A nanobody against the phosphatase PTPN20

The target is human tyrosine-protein phosphatase non-receptor type 20 (PTPN20). The site in question combines an exposed strand and its adjoining loop with a helical surface bearing basic and hydrophobic side chains.

Target sequence: IMQEFMALELKNLPGEFNSGNQPSNREKNRYRDILPYDSTRVPLGKSKDYINASYIRIVNCGEEYFYIATQGPLLSTIDDFWQMVLENNSNVIAMITREIEGGIIKCYHYWPISLKKPLELKHFRVFLENYQILQYFIIRMFQVVEKSTGTSHSVKQLQFTKWPDHGTPASADSFIKYIRYARKSHLTGPMVVHCSAGIGRTGVFLCVDVVFCAIVKNCSFNIMDIVAQMREQRSGMVQTKEQYHFCYDIVLEV

Starting nanobody: QVQLQESGGGLVQPGGSLRLSCAASGFTFSSYRMSWVRQAPGEGREWVSGISSSGGSTDYADSVKGRFTIARDNVKNTLYLLMDSLKSDDTAVYYCAKEGSHTLDSWPDYFDSWGQGTQVTVSS

Here is the predicted structure of the unmutated complex.
Amino acid sequence: IMQEFMALELKNLPGEFNSGNQPSNREKNRYRDILPYDSTRVPLGKSKDYINASYIRIVNCGEEYFYIATQGPLLSTIDDFWQMVLENNSNVIAMITREIEGGIIKCYHYWPISLKKPLELKHFRVFLENYQILQYFIIRMFQVVEKSTGTSHSVKQLQFTKWPDHGTPASADSFIKYIRYARKSHLTGPMVVHCSAGIGRTGVFLCVDVVFCAIVKNCSFNIMDIVAQMREQRSGMVQTKEQYHFCYDIVLEV
Amino acid sequence: QVQLQESGGGLVQPGGSLRLSCAASGFTFSSYRMSWVRQAPGEGREWVSGISSSGGSTDYADSVKGRFTIARDNVKNTLYLLMDSLKSDDTAVYYCAKEGSHTLDSWPDYFDSWGQGTQVTVSS
Repeated sequence: IMQEFMALELKNLPGEFNSGNQPSNREKNRYRDILPYDSTRVPLGKSKDYINASYIRIVNCGEEYFYIATQGPLLSTIDDFWQMVLENNSNVIAMITREIEGGIIKCYHYWPISLKKPLELKHFRVFLENYQILQYFIIRMFQVVEKSTGTSHSVKQLQFTKWPDHGTPASADSFIKYIRYARKSHLTGPMVVHCSAGIGRTGVFLCVDVVFCAIVKNCSFNIMDIVAQMREQRSGMVQTKEQYHFCYDIVLEV
Repeated sequence: QVQLQESGGGLVQPGGSLRLSCAASGFTFSSYRMSWVRQAPGEGREWVSGISSSGGSTDYADSVKGRFTIARDNVKNTLYLLMDSLKSDDTAVYYCAKEGSHTLDSWPDYFDSWGQGTQVTVSS
């Protein structure tokens, strides 16, 4: 396991970060060194505007699993985030962080605070239709209305709230339940997955989701290959050796 | 058919105590994890506390930790919630909820059965 992770770390992948490194886009990145590749970044609108987000396509046993891996939105990028979700027709957002961890802001509160007052954006209005706070995660149902057309789009957000400030969850069971519920909830578009930077916990989620789908279909899988595919499409997916080991730990519990 | 019936709610002053009960029938009570879930007026549902099938493991939402105690009696098929040091923020309808069975092949709703709820009101 450790040798696999070191081999992944040593692999020199070609790719450019020109869009994320432009001075005009500096404020759109939560971490200046965690950027999408130009070739796989998610464009916004006709002008292909910048958001710190990457398309991820993972192929296993002839099946393709499609995701958007992205950072936790900033105050300045909330409009862009919802535009991305709608333009890609995504109905599931998996958020693998609390807004504040250890006194540090990890992700801005990009959704309406209450059932009574919608979030007003430039082109959209986001309504919180319902929510359910569970032991390990929070389910939020949103209706997103495009102001110009009046059309609406349903989005389910699933926020995992029990990832420890350091390391990985001691029990895999809670995260397994979360991933399977997210997969069950998926209907349209790529699954949008984020944590703070959009590479660590996000990488674990994508890897384990693909493995579980393979197990259900009685198909082979290779965790190193899955992580290698992700890293070709967003730099540094599955950030630490502990996270990489946790992918194996989860699978062994199944 | 699964049936869950809550009781023991009522009106209480801040700092007071209540004991909720949930009578369960129509399933093997001792085989399932059980929870209390509450819903304040105009709000979503909030998990409050859970207990393992044997009763050996319990957990609580941060908002009630240290004040509430969950327990079960697998002989009487009854779930309990002892609520101490009640606050106005605890005002809600309290539901008894049964966690569904799950495997990789089959994943039912997180809670597959609910009671009708019992009202708890904390006011001065």

All structures here are computed, and every verdict on binding is a prediction from the modeled interface rather than a measurement. Residues are numbered sequentially along each chain, not by an antibody scheme.

At the outset, binder framework residues Glu43 to Trp47 lie along the target strand, pairing backbones with its Tyr131 and Ile133. Binder Arg33 in CDR1 and Asp59 in CDR2 hydrogen-bond to target Gln135. CDR3 covers the helices, where its Glu99 and Asp109 form salt bridges with target Lys177 and Lys184, respectively.

The first round tries Arg33Trp, replacing one hydrogen-bond partner of target Gln135. The predicted effect is negative, and the starting sequence remains the working design. Tryptophan finds no lasting contact, probably because its rigid ring cannot place a donor where the flexible arginine does.

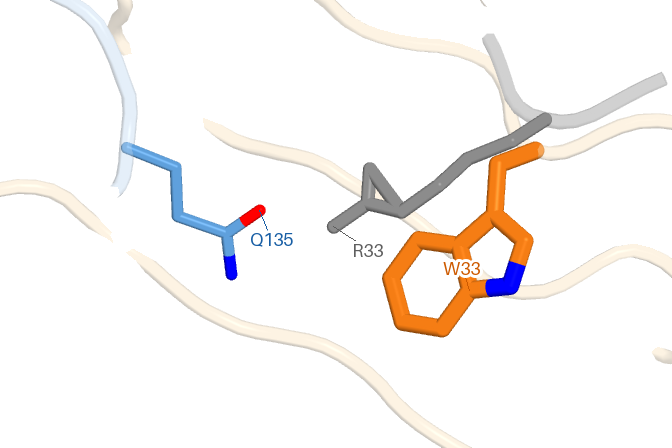
Arg33Trp beside target Gln135, with the old side chain in gray, the new in orange and the target in blue. These views use one predicted model apiece and draw its polar contacts as dashes; the text follows the consensus of the predictions, so the two can differ.

Round two makes Asp59Ser/Asp105Glu/Trp107Leu. Asp59 bonds to target Gln135, while in CDR3 Asp105 grazes target Val216 and Trp107 rests on target Lys177 and Arg180. Predicted binding is essentially unchanged, and the set is dropped. Ser59 and Glu105 keep the earlier contacts, Leu107 lies against target Arg180 and Lys184, and the backbones of Leu107 and binder Pro108 bond to that lysine. Binder Arg33 loses its hydrogen bond, so gains and losses may cancel.

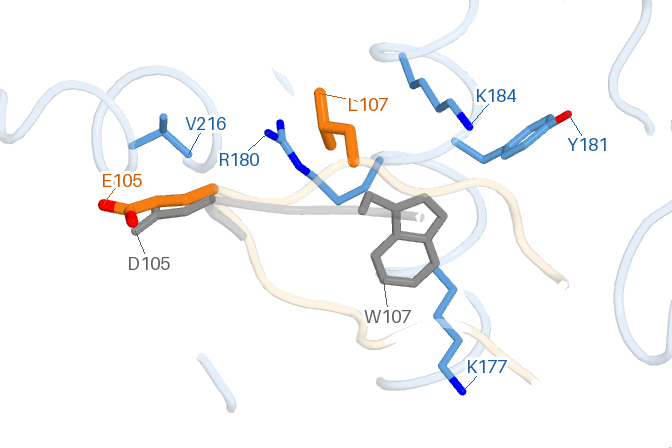
Trp107Leu and Asp105Glu with target Lys177, Arg180, Tyr181, Lys184 and Val216.

In round three, Trp107Phe alone alters the ring resting on target Lys177 and Arg180. This is predicted to boost binding slightly, and it enters the working design. Phenylalanine keeps both contacts and adds target Tyr181, suggesting that a smaller ring settles more easily against this helix.

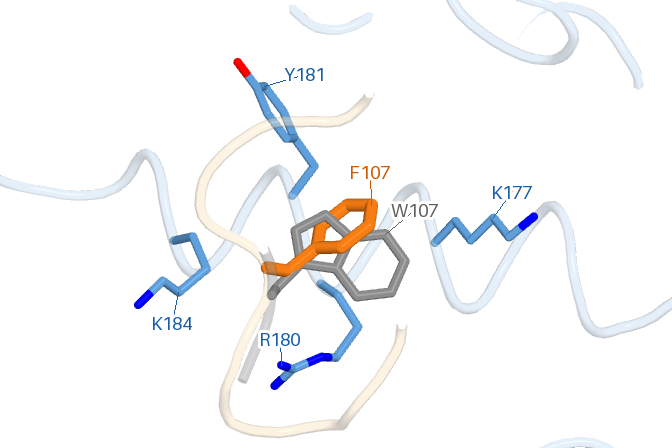
Trp107Phe with target Lys177, Arg180, Tyr181 and Lys184.

Round four introduces His102Tyr at a CDR3 position that only brushes target Lys177. The predicted effect is neutral, so histidine stays. Tyrosine packs against target Ile176 and Arg180, but binder Leu104 loses its packing with target Arg180 and Phe212, and binder Asp105 leaves target Val216. The ring appears to gain its contacts at its neighbors' expense.

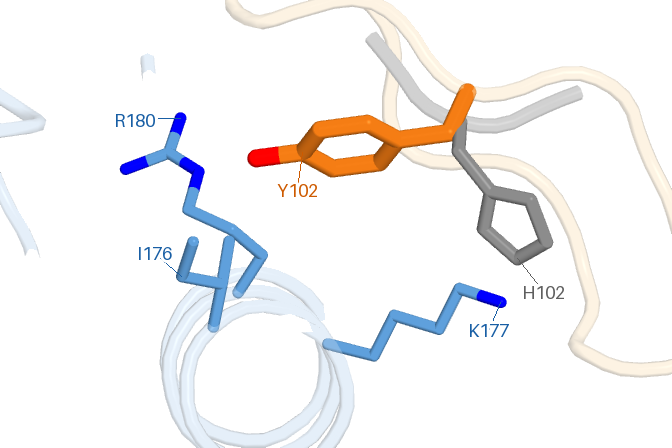
His102Tyr with target Ile176, Lys177 and Arg180.

Round five, His102Asp, puts an acid in place of the same histidine near target Lys177. The change is predicted to destabilize the complex and is discarded. Aspartate forms a salt bridge with the lysine but also sits close to target Asp173. Binder Leu104 loses packing with target Arg180 and Ile215, and binder Asp105 with target Val216, although binder Phe107 reaches target Phe212. Charge repulsion and disturbed packing plausibly outweigh the new ion pair.

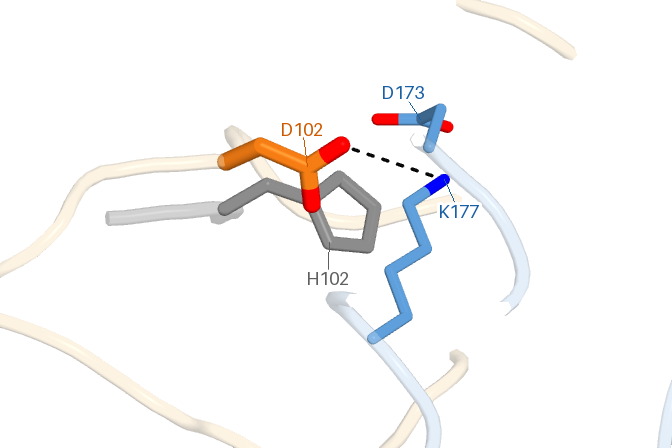
His102Asp with target Asp173 and Lys177.

With His102Trp, round six exchanges that lightly engaged histidine for a larger ring system. Here the predicted effect is positive, and Trp102 is carried forward. The indole lies on target Ile176 and Lys177, without the neighboring losses seen with tyrosine or aspartate. Its broad, uncharged face probably suits the isoleucine and the hydrocarbon stem of the lysine.

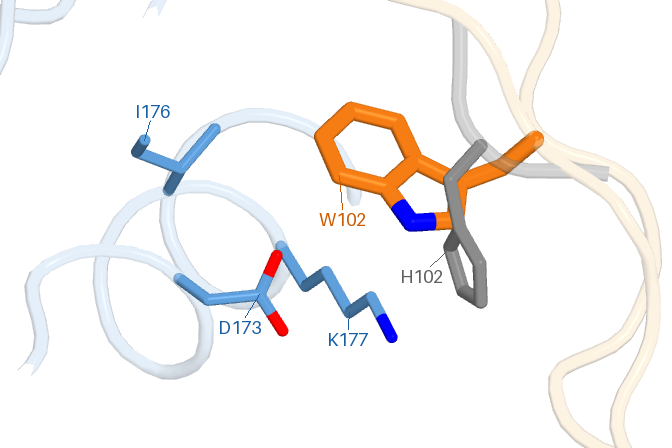
His102Trp with target Asp173, Ile176 and Lys177.

Round seven combines Arg33His/Asp59Leu/Glu99Tyr/Trp102Tyr. The outgoing residues supply the hydrogen bonds to target Gln135, the salt bridge to target Lys177 and the packing on target Ile176 and Lys177. The combination is predicted to diminish binding greatly and is rejected. The model cannot place this nanobody reliably, so no new contacts can be assigned. Removing several polar partners at once is a plausible cause, but no single change can be blamed.

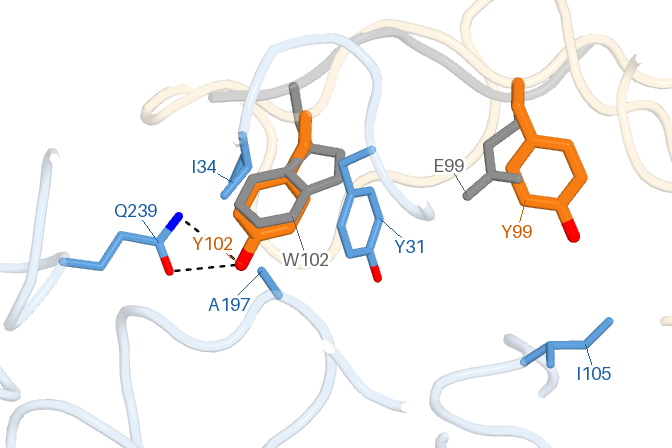
Trp102Tyr and Glu99Tyr, with the earlier binder overlaid on the new pose, near target Tyr31, Ile34, Ile105, Ala197 and Gln239.

Round eight applies Trp102Met/Phe107Arg/Asp109Glu/Phe111Leu within CDR3. In the working design, Trp102 covers target Ile176 and Lys177, Phe107 meets target Lys177 and Tyr181, Asp109 now has no persistent partner, and Phe111 touches target Leu134. A strongly negative effect is predicted, and none of the changes is kept. Again the pose is too uncertain to interpret. The loss of three aromatic rings may contribute, as may an arginine facing an already basic helix.

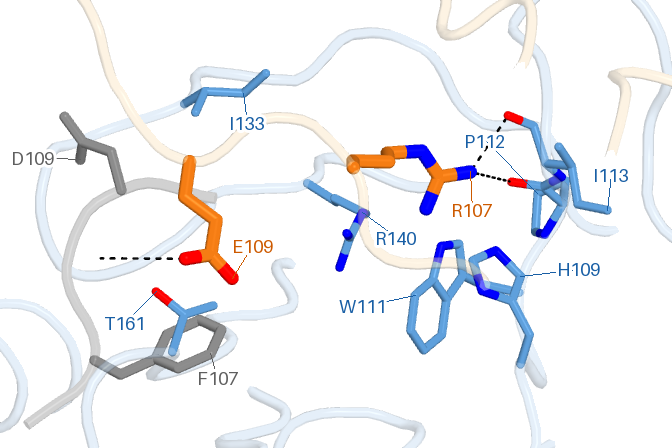
Phe107Arg and Asp109Glu, with the earlier binder overlaid on the new pose, near target residues including His109, Trp111, Ile133 and Arg140.

Round nine makes Ser101Arg/Asp105Tyr/Ser106Asp/Phe107Leu, also in CDR3. Neither serine engages the target steadily, while Asp105 lies against target Val216 and Phe107 against target Lys177 and Tyr181. Together the changes are predicted to stabilize the complex slightly, and all four join the working design.

Arg101 and Asp106 find no regular partners, and Tyr105 stays on target Val216. Leu107 packs against target Arg180, Tyr181 and Lys184, with a backbone hydrogen bond to the lysine. Binder Pro108 and Tyr110 gain backbone bonds to target Tyr181, and Tyr110 also meets target Lys177. The loop seems to sit more closely on the helix, though the credit belongs to the set as a whole.

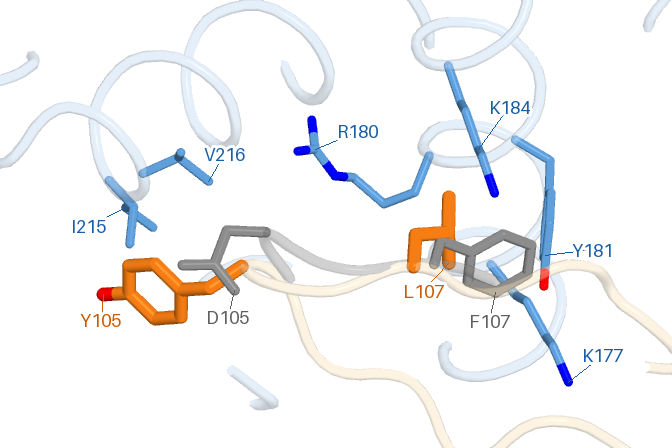
Phe107Leu and Asp105Tyr with target Lys177, Arg180, Tyr181, Lys184, Ile215 and Val216.

Round ten tests Leu107Met, where leucine touches target Arg180, Tyr181 and Lys184. Predicted binding holds level, and leucine is retained. Methionine keeps the backbone bond to the lysine but packs only on the other two residues. Binder Tyr105 gains a hydrogen bond to the backbone of target Ile215 while binder Arg33 loses its bond to target Gln135, perhaps an even trade.

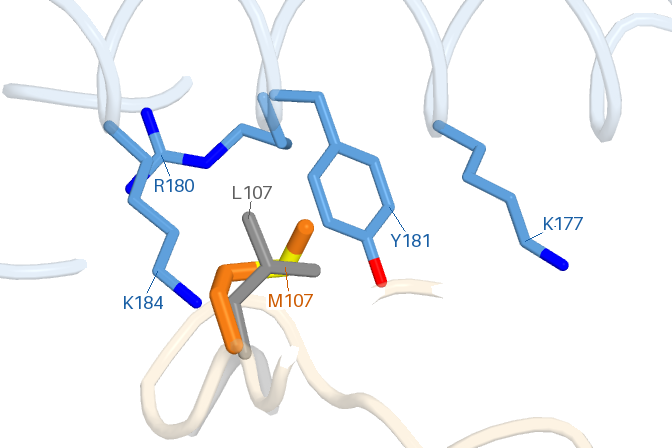
Leu107Met with target Lys177, Arg180, Tyr181 and Lys184.

Round eleven, Gly100Ala/Arg101Ser, alters two CDR3 residues that lack stable target contacts. No appreciable effect is predicted, and the pair is set aside. The replacements are equally unengaged, which suggests that the charge of Arg101 matters little.

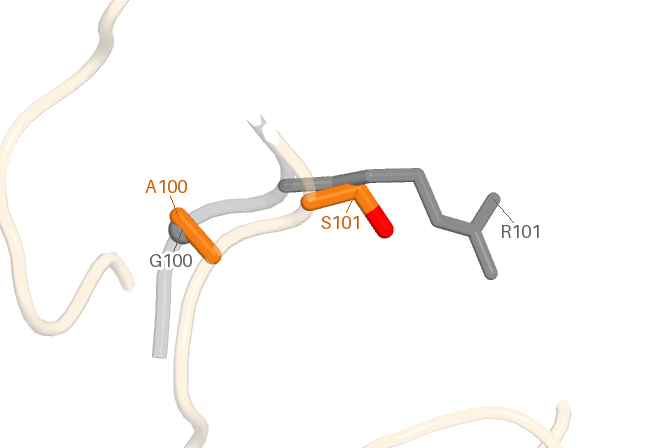
Gly100Ala/Arg101Ser, with no target residue near enough to show.

Round twelve takes Gly100Ala by itself, at the same noncontacting glycine. The predicted effect is again neutral, so glycine remains. Alanine makes no lasting contact either, and the loop apparently accommodates its methyl group without benefit.

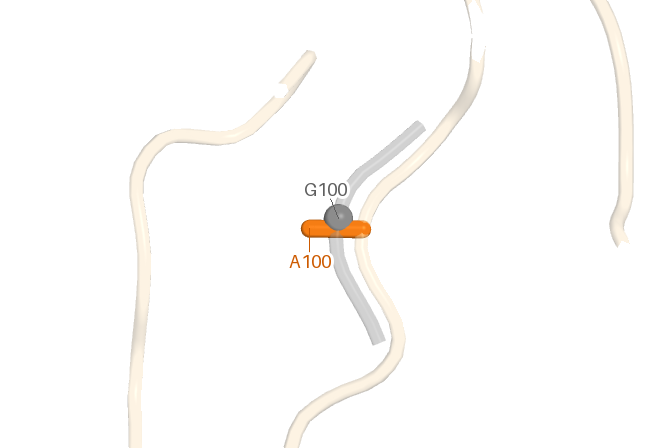
Gly100Ala, with no target residue within drawing range.

In round thirteen, Gly50Ala/Gly100Ala/Asp106Ser changes one CDR2 and two CDR3 residues, none in regular contact with the target. The complex is predicted to be about as stable as before, and the working design stands. The new residues also lack partners. Elsewhere binder Asp59 gains packing on target Gln135, while binder Leu104 loses target Val254, and binder Leu107 and Pro108 lose their contacts with target Tyr181. The contacts do not explain why these losses cost so little.

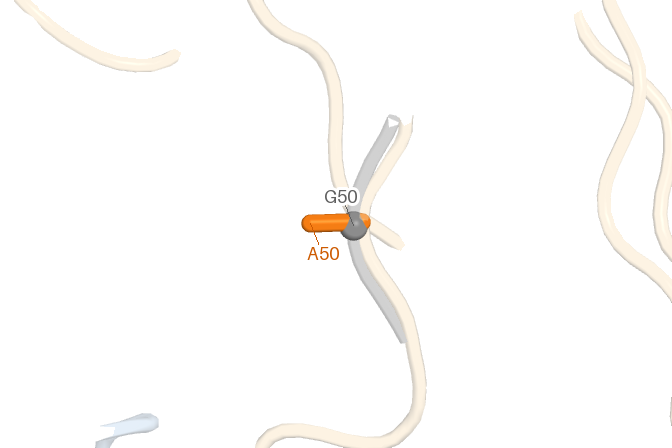
Gly50Ala, with no target residue close enough to appear.

Round fourteen pairs Arg101Ser/Tyr105Trp, replacing an unengaged arginine and the tyrosine on target Val216. Predicted binding scarcely moves, and neither change is adopted. Ser101 stays free, while Trp105 spans target Ile215 and Val216. Covering more of this hydrophobic patch seems to add little.

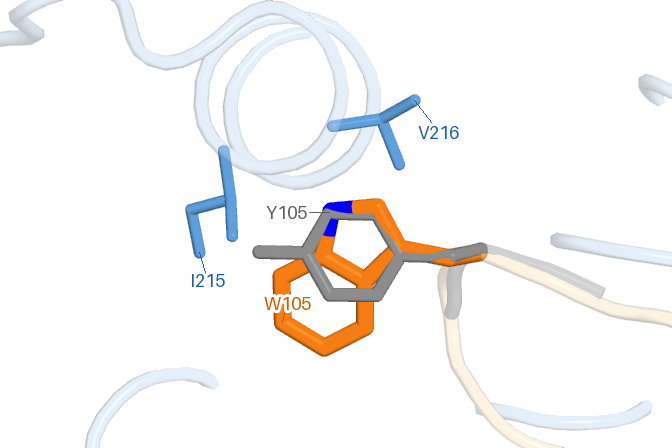
Tyr105Trp with target Ile215 and Val216.

The best design is therefore that of round nine, which differs from the start by Ser101Arg/His102Trp/Asp105Tyr/Ser106Asp/Trp107Leu. Its interface is modeled with confidence, and the accumulated changes are predicted to boost binding greatly.

Final nanobody: QVQLQESGGGLVQPGGSLRLSCAASGFTFSSYRMSWVRQAPGEGREWVSGISSSGGSTDYADSVKGRFTIARDNVKNTLYLLMDSLKSDDTAVYYCAKEGRWTLYDLPDYFDSWGQGTQVTVSS

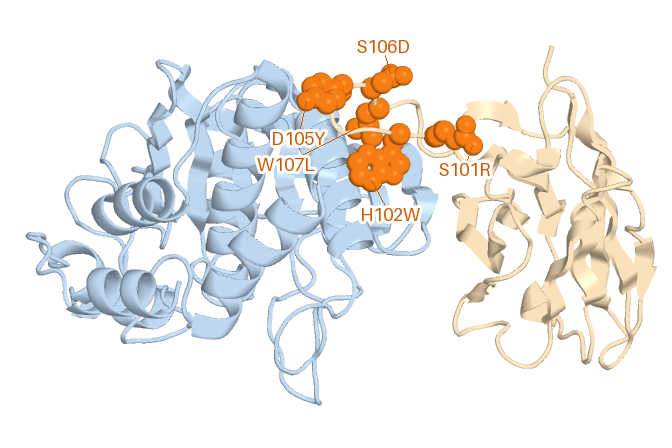
The whole final complex, with the target in pale blue, the binder in pale orange and the side chains that differ from the start as orange spheres.

The predictions favor a binder that holds both parts of this site. Along the strand and loop, framework Arg45 and Trp47 provide backbone pairing, binder Tyr110 and Phe111 cover target Leu134, and target Gln135 receives polar partners from binder positions 33 and 59. On the helices, binder Glu99 and Asp109 meet target Lys177 and Lys184, while hydrophobic CDR3 side chains supply the packing. Tryptophan is preferred at binder position 102, Leu104 reaches target Arg180, Phe212 and Val254, and a medium-sized nonpolar residue such as leucine, methionine or phenylalanine suits position 107. Binder positions 100, 101, 105 and 106 appear tolerant of the replacements tried. The predictions argue against tryptophan at binder position 33, an acid at 102 beside target Asp173, and replacing several polar or aromatic anchors at once.